# Design review: a minibinder for 5-carboxymethyl-2-hydroxymuconate isomerase

Target, 5-carboxymethyl-2-hydroxymuconate isomerase from Burkholderiaceae: MPAAKLSATRTPARTAMPHIVIEATEPLARRLDFPALLRTIHQQLADSGSARLTDLKSRVHIAGTFLAGDDAQAQFVVARLVLTNPRPAQMQRDMAATIHDVLRDAIAASTDAGVWWQCCVLVETLDRTLYQKTDSRAPG

Starting design, a 68-residue minibinder: SEAEARQLEEAMDNMLEKALAVKAAGDFELAQIMLEEIKQWAGYFSKDKPEYAARMEAHLQKIIKRLQ

Structure prediction before any mutation:
């Protein structure tokens, strides 16, 4: 049996990322429409060509216990963008900025003046060979 | 910029070396996934900087031939 030849047009789904994990302080999270924000983030990343829409997976965790510095009233959102293999630095900066700007704009629009809040995005990478994925709809 | 284009070509070449190693180990599906990522990077850069599109396509074609 000859070894299978790589296809220039094949798009296997087995090991594709990104993942986006958002953690938000509960008072701030109650003011945000995260389902709509996630759709916007996914669409913008797909439109830029930095990710395929079907590979994006995002989730939001609400923090009931939180603290920024020593200010119990301060609010924050932290997003973690998780990628396989270090992509070119420009692409990573652009993807992080996309997530940041969507979240920042939503927080600013939803939060009263005088509330101290922070919107943070960080990028994490892992070697693609260490990532496992099964996709029930991926015929090949 | 010229420096950004060179950085992208280097990133593409580094991924190619990894893809060749994976292919040599017999995981053709993973090597194909890595090729599709290289294509995505080149397409992203070309959309952002159209003046480099022909250069990125030429580089991508060299990579494709080496993986086949």
């Amino acid at each position: 049996m000859p070894a299978a030849k790589l296809s220039a047009t094949r798009t296997p789904a087995r090991t594709a990322m990104p993942h986006i994990v958002i953690e938000a302080t509960e008072p701030l999270a109650r003011r945000l429409d995260f389902p709509a924000l996630l759709r916007t983030i996914h669409q913008q990343l797909a439109d830029s060509g930095s990710a395929r829409l079907t590979d994006l997976k995002s989730r939001v965790h609400i923090a009931g216990t939180f603290l920024a510095g020593d200010d119990a009233q301060a609010q924050f959102v932290v997003a973690r963008l998780v990628l396989t293999n270090p992509r070119p630095a420009q692409m990573q900066r652009d993807m992080a900025a996309t997530i940041h700007d969507v979240l920042r704009d939503a927080i600013a629009a939803s939060t009263d003046a005088g509330v101290w809040w922070q919107c943070c995005v960080l990028v994490e990478t892992l070697d693609r060979t260490l990532y496992q994925k099964t996709d029930s709809r991926a015929p090949g | 910029s010229e420096a950004e284009a060179r950085q992208l070509e280097e990133a593409m070449d580094n991924m190619l070396e990894k893809a060749l190693a994976v292919k040599a180990a017999g995981d053709f599906e993973l090597a194909q996934i890595m090729l599709e990522e290289i294509k995505q990077w080149a397409g992203y850069f070309s959309k952002d900087k159209p003046e480099y599109a022909a250069r990125m396509e030429a580089h991508l074609q060299k990579i494709i031939k080496r993986l086949q």

The site draws on several stretches of the target. An N-terminal loop supplies Leu6, Ser7, Arg10 and Pro12 to Thr15. Asp47 to Ala51 runs from a helix into a loop, and another loop, Asn85 to Pro88, leads into the helix bearing Gln90, Met91 and Asp94. Arg128 sits in a further helix. The surface thus mixes charged groups with nonpolar proline and methionine side chains.

All structures and binding outcomes here are computed from modelled interfaces, not measured. Each candidate carries substitutions in the binder and is compared with the reference, the best design up to that point. The first reference is the starting design, which cannot be placed on the target with confidence.

## 1. M15K and I33D

If M15K and I33D go ahead, the reference is predicted to remain the better binder. The binder trades nonpolar side chains for charged ones at Met15 in helix 1 and Ile33 in helix 2. Neither design has a reliable pose, so contacts cannot explain the loss, and it cannot be assigned to either substitution. The pair is dropped.

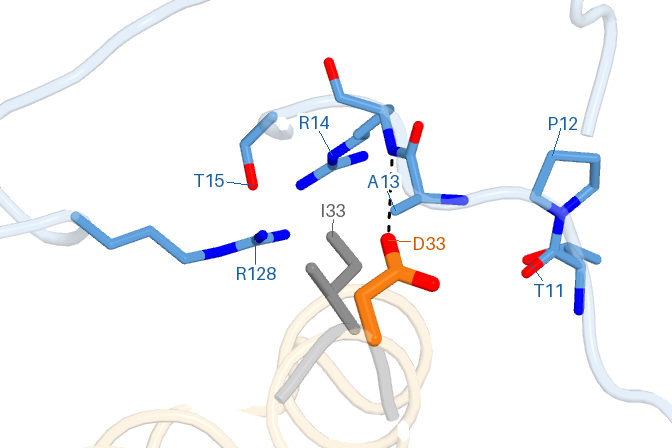
I33D with target residues Thr11 to Thr15 and Arg128, drawn like all close-ups with the old side chain gray, the new one orange and the target's residues blue. Each close-up shows one of several predicted models, with close polar atoms joined by dashes; the discussion ignores those that don't recur across predictions.

## 2. Q32T

Note on Q32T: predicted binding stays about where it is. In binder helix 2, a flexible amide gives way to a shorter, branched side chain that is still polar. Placement on the target is uncertain before and after, and the reference keeps Gln32.

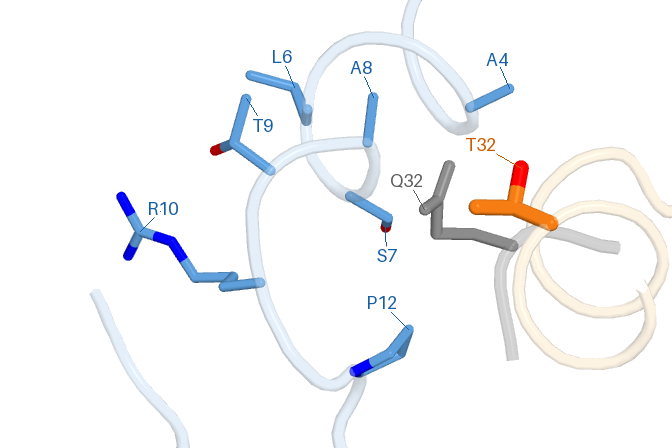
Q32T with the target's Ala4, Leu6 to Arg10 and Pro12.

## 3. L30W and Y44R

The predicted effect of L30W and Y44R on binding, judged against the reference, is a reduction. Binder helix 2 gains a bulky ring at position 30 and exchanges a ring for a positive charge at 44. Either could be responsible, and there are no dependable contacts to decide between them. Neither is kept.

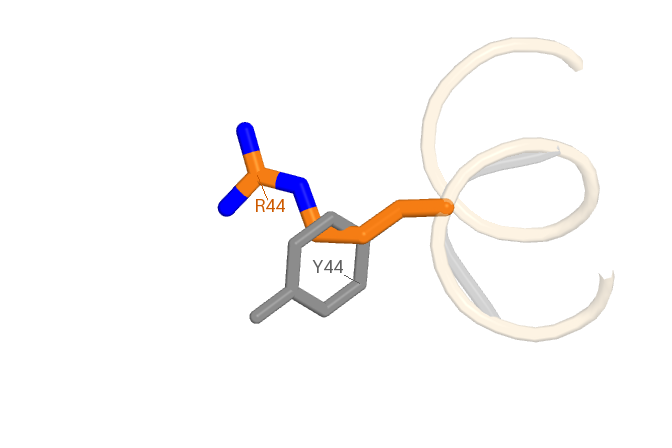
Y44R, with the old binder laid onto the new pose and no target residue near enough to draw.

## 4. K23V and E37K

With K23V and E37K in place, the candidate is expected to bind less well than the reference. Valine is a poorer helix former than the lysine it replaces in binder helix 1, and E37K reverses a charge in helix 2. Lysine may be unwelcome at an arginine-rich site, though without a settled pose this is conjecture. Both are set aside.

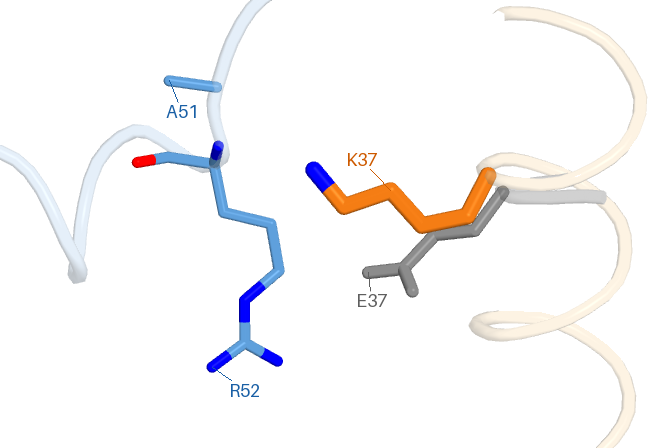
E37K with the target's Ala51 and Arg52, the old binder laid onto the new pose.

## 5. L8M

Note on L8M: computed binding hardly moves. Methionine preserves the nonpolar character and approximate size of the binder's Leu8 in helix 1, which may be why it is tolerated. Neither version yields trustworthy contacts, and leucine stays.

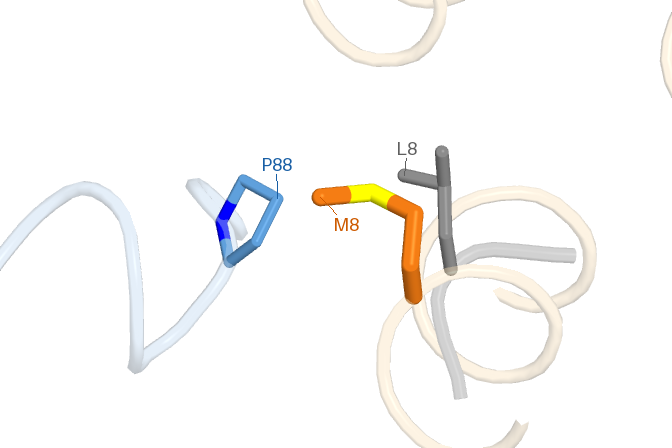
L8M with the target's Pro88.

## 6. K39M and Y44Q

Judged against the reference, K39M and Y44Q reduce predicted binding. Binder helix 2 loses a positive charge at 39 and an aromatic ring at 44. The interface remains undefined, but as in candidate 3, a loss accompanies removal of that ring. The reference stands.

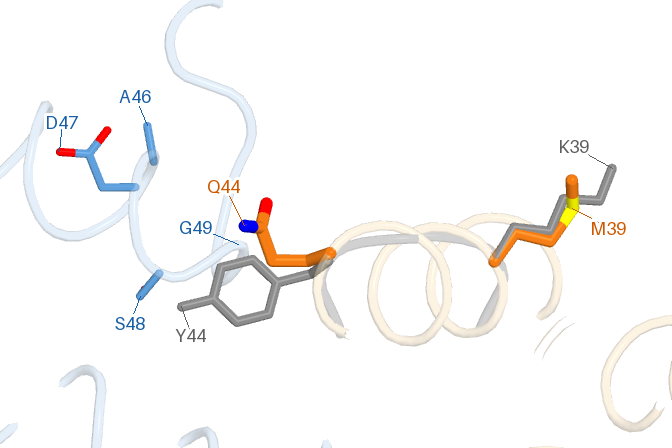
Y44Q and K39M with the target's Ala46 to Gly49, the old binder laid onto the new pose.

## 7. Y44L

If Y44L is made alone, the reference is predicted to be the better binder. This time the loss belongs to binder position 44. Leucine is hydrophobic but smaller than tyrosine and has no flat face, which suggests that nonpolar character is not enough here. No reliable pose confirms that reading, and leucine is not adopted.

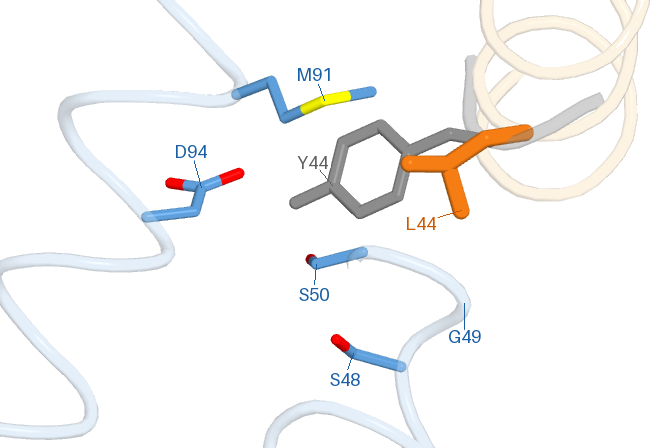
Y44L with the target's Ser48, Gly49, Ser50, Met91 and Asp94.

## 8. K39H and Q68F

Note on K39H and Q68F: modelled binding is essentially level. Histidine replaces a lysine in binder helix 2, and phenylalanine adds a ring at the binder's C-terminal end, outside the helices. The binder still has no clear seat on the target, and neither substitution is carried forward.

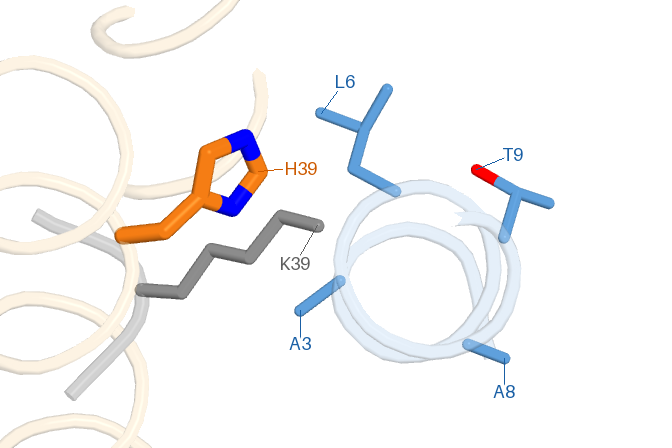
K39H with the target's Ala3, Leu6, Ala8 and Thr9.

## 9. E36S

The computed effect of E36S on binding is about neutral. A long acidic side chain in binder helix 2 shrinks to a small hydroxyl-bearing one. Contacts are uncertain for both, but the charge of Glu36 appears dispensable in this background. The reference is unchanged.

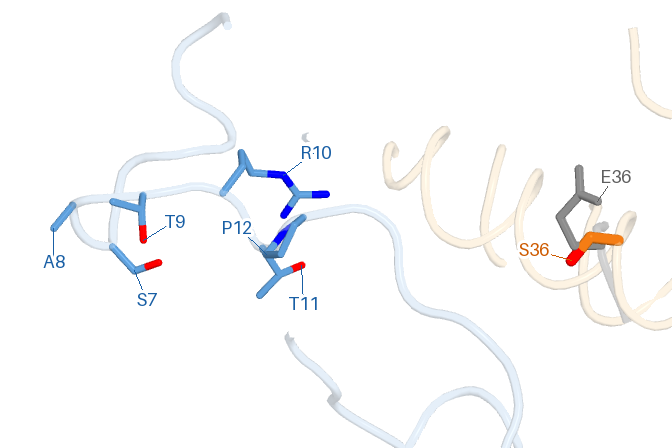
E36S with the target's Ser7 to Pro12.

## 10. E36D and K39A

If E36D and K39A go ahead, the candidate is expected to roughly match the reference as a binder. Both shorten side chains in binder helix 2, keeping the charge at 36 and removing it at 39. The pose is still unresolved, though together with candidates 8 and 9 the result suggests that these positions are permissive. Neither substitution is retained.

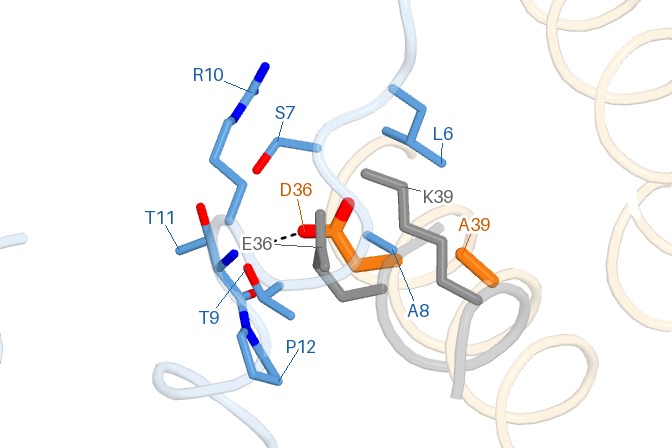
E36D and K39A with the target's Leu6 to Pro12.

## 11. E36G and Y44F

Note on E36G and Y44F: predicted binding goes down. Phenylalanine keeps the ring of the binder's Tyr44 but lacks its hydrogen-bonding hydroxyl. Glycine could loosen helix 2 even at a position that accepts serine and aspartate. With no firm contacts, both explanations stay open, and the pair is dropped.

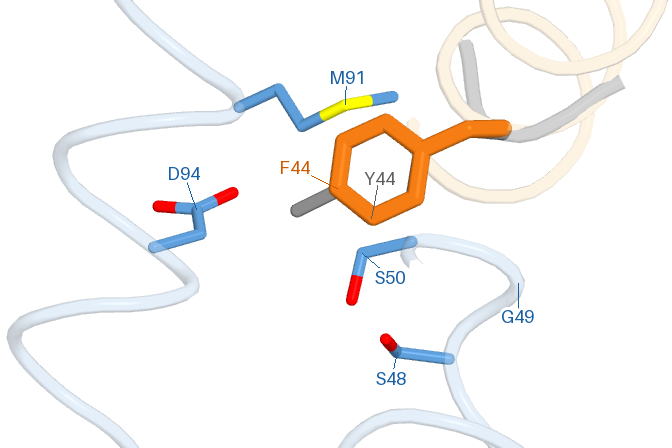
Y44F with the target's Ser48 to Ser50, Met91 and Asp94.

## 12. A11D and Y44W

The predicted effect of A11D and Y44W on binding, judged against the reference, is a large improvement. The binder, previously without a reliable placement, now adopts a confident pose. Its Trp44, in helix 2, lies against the target's Ser48, Gly49 and Ser50 and also meets Gln90, Met91 and Asp94. Its Asp11, in helix 1, only grazes the target's Pro88.

The broad indole ring plausibly bridges these stretches of the target. Like tyrosine, tryptophan combines an aromatic face with a hydrogen-bond donor, a pairing absent from arginine, glutamine, leucine and phenylalanine. The contacts point toward Trp44, but neither substitution is tested alone, so the gain belongs to the pair. This candidate becomes the reference.

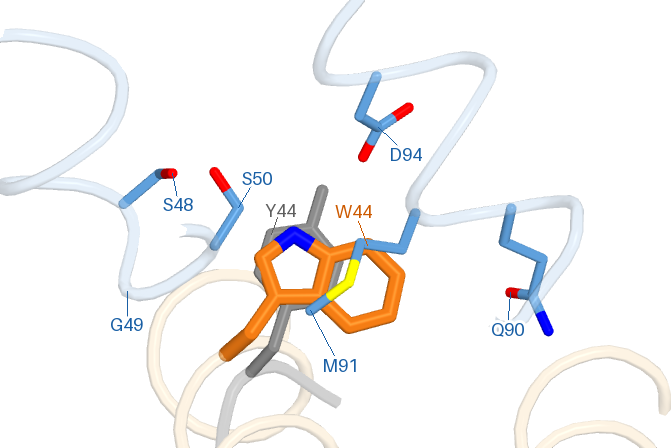
Y44W with the target's Ser48 to Ser50, Gln90, Met91 and Asp94.

## 13. E29D and W41Q

If E29D and W41Q are made, the reference is predicted to be by far the better binder. In the reference, binder helix 2 uses Glu29 for a salt bridge to the target's Arg14 and rests Trp41 against the target's Pro86, Arg87, Pro88 and Met91. The candidate no longer has a dependable pose.

Aspartate keeps the charge but has less reach, and glutamine cannot offer the broad face with which tryptophan covers proline rings. Either loss could undermine the interface. Glu29 and Trp41 stay in the binder.

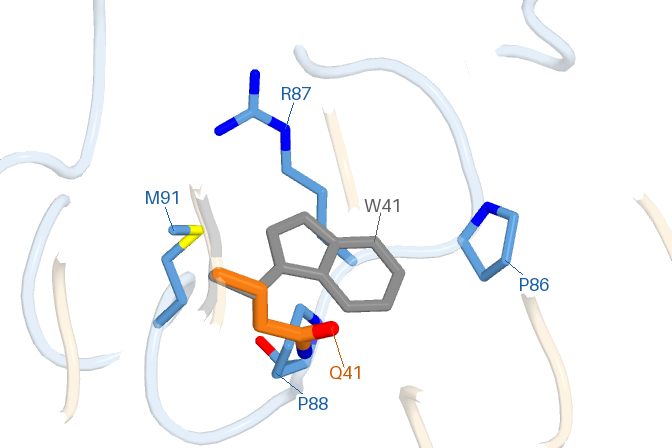
W41Q with the target's Pro86 to Pro88 and Met91, the variant laid onto the earlier design's pose.

## 14. E4T and E37Y

Note on E4T and E37Y: computed binding falls sharply. Beforehand, the binder's Glu4 in helix 1 leans on the target's Gln90, and its Glu37 in helix 2 forms a salt bridge with the target's Arg128. Afterwards, the binder cannot be placed reliably.

Threonine is shorter than glutamate, and neutral tyrosine cannot preserve the ion pair. A need for an acid at 37 would also fit candidate 4, although both tests include a second substitution. Both glutamates are retained.

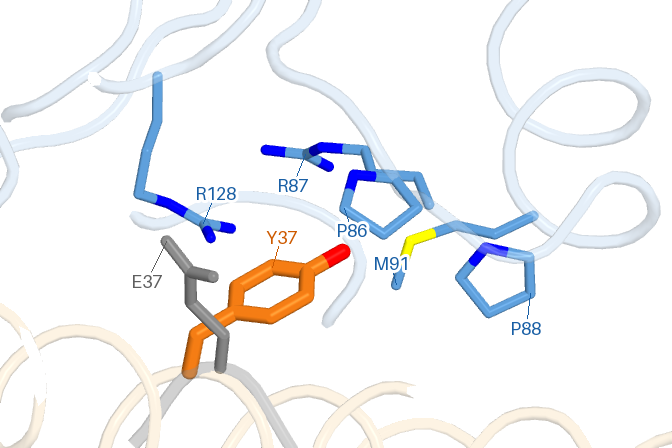
E37Y with the target's Pro86 to Pro88, Met91 and Arg128, the variant laid onto the earlier design's pose.

## 15. I33D

Against the reference, the predicted effect of I33D on binding is an improvement. Ile33, in binder helix 2, sits against the target's Arg14, whereas Asp33 only brushes Pro12, Arg14 and Thr15 of that loop. Elsewhere, binder Lys18 now meets target Pro86, binder Met34 meets target Arg128, and binder Glu37 gains a salt bridge to target Arg87.

An acid may suit the surroundings of an arginine better than isoleucine does, although Asp33 forms no salt bridge in this model and the gain may come from the wider adjustment. The same substitution is part of the loss in candidate 1, so either M15K or the different background presumably matters there. I33D joins the reference.

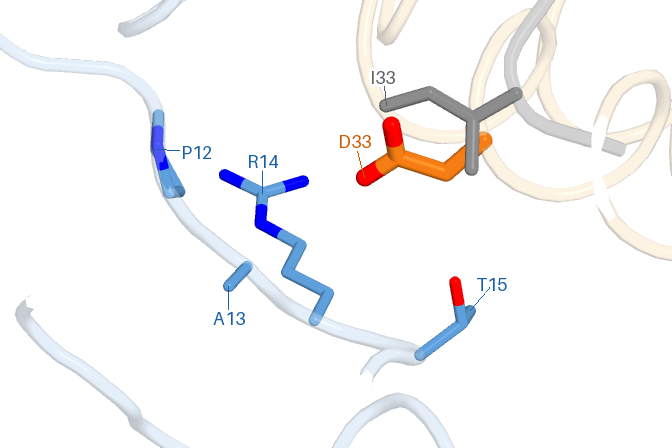
I33D with the target's Pro12, Ala13, Arg14 and Thr15.

## 16. M15H and D48K

If M15H and D48K go ahead, the reference is predicted to be outperformed as a binder. In binder helix 1, His15 lies against the target's Pro86, as Met15 does in the reference. In helix 2, Asp48 has no consistent partner, while Lys48 reaches the target's Asp94 and forms a salt bridge with it.

Other contacts shift too. Binder Glu4 gains a backbone hydrogen bond with target Gln90, binder Leu30 settles against target Arg128, and binder Gln40 hydrogen-bonds to the backbone of target Ser50. The contacts that binder Lys18, Met34 and Glu37 acquire in candidate 15 disappear. Replacing a like charge with an opposite one near Asp94 is the simplest explanation, but the substitutions are not separated. Both are carried forward.

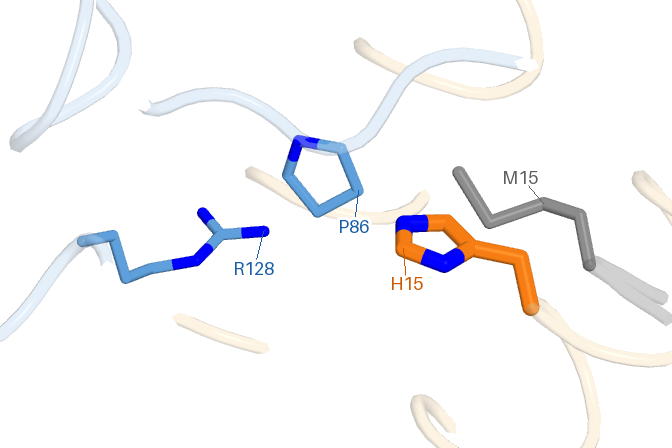
M15H with the target's Pro86 and Arg128.

## The resulting design

Candidate 16 ranks highest in the series. It carries A11D, M15H, I33D, Y44W and D48K, has a confidently modelled interface, and is predicted to bind far better than the starting design.

Final sequence: SEAEARQLEEDMDNHLEKALAVKAAGDFELAQDMLEEIKQWAGWFSKKKPEYAARMEAHLQKIIKRLQ

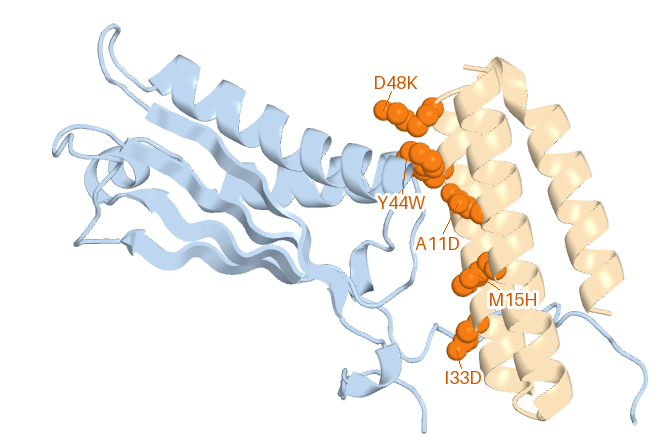
The whole final complex, with the target pale blue, the binder pale orange and the side chains that differ from the start as orange spheres.

## What this target wants from a binder

The predictions favor an interface built around large aromatic side chains on binder helix 2. Trp44 spans the target's Ser48, Ser50, Gln90 and Met91 and hydrogen-bonds to its Asp94. Binder Trp41 covers the target's Pro86 to Pro88 and hydrogen-bonds to the Pro86 backbone. From helix 1, Leu8 and Asp11 add packing against the target's Pro88 and His15 against its Pro86, while Glu4 bonds with its Gln90.

Around this center, the models favor complementary charges and polar side chains. In the final complex, binder Asp33 forms a salt bridge with target Arg14, binder Glu37 pairs with target Arg128 and hydrogen-bonds to Asn85, and binder Lys48 pairs with target Asp94. The binder's Gln40 and Lys47 bond to the target backbone at Ser50 and Asp47, and its Gln32 and Leu67 rest on the target's Ser7 and Leu6, respectively.

Binder positions 36 and 39 appear tolerant, though they are tested only in designs without a clear pose. The predictions argue against smaller or nonaromatic residues at 44. On the evidence of paired substitutions, they also disfavor giving up the ring at 41 or the acid at 37, and call for caution with the binder's Glu4 and Glu29.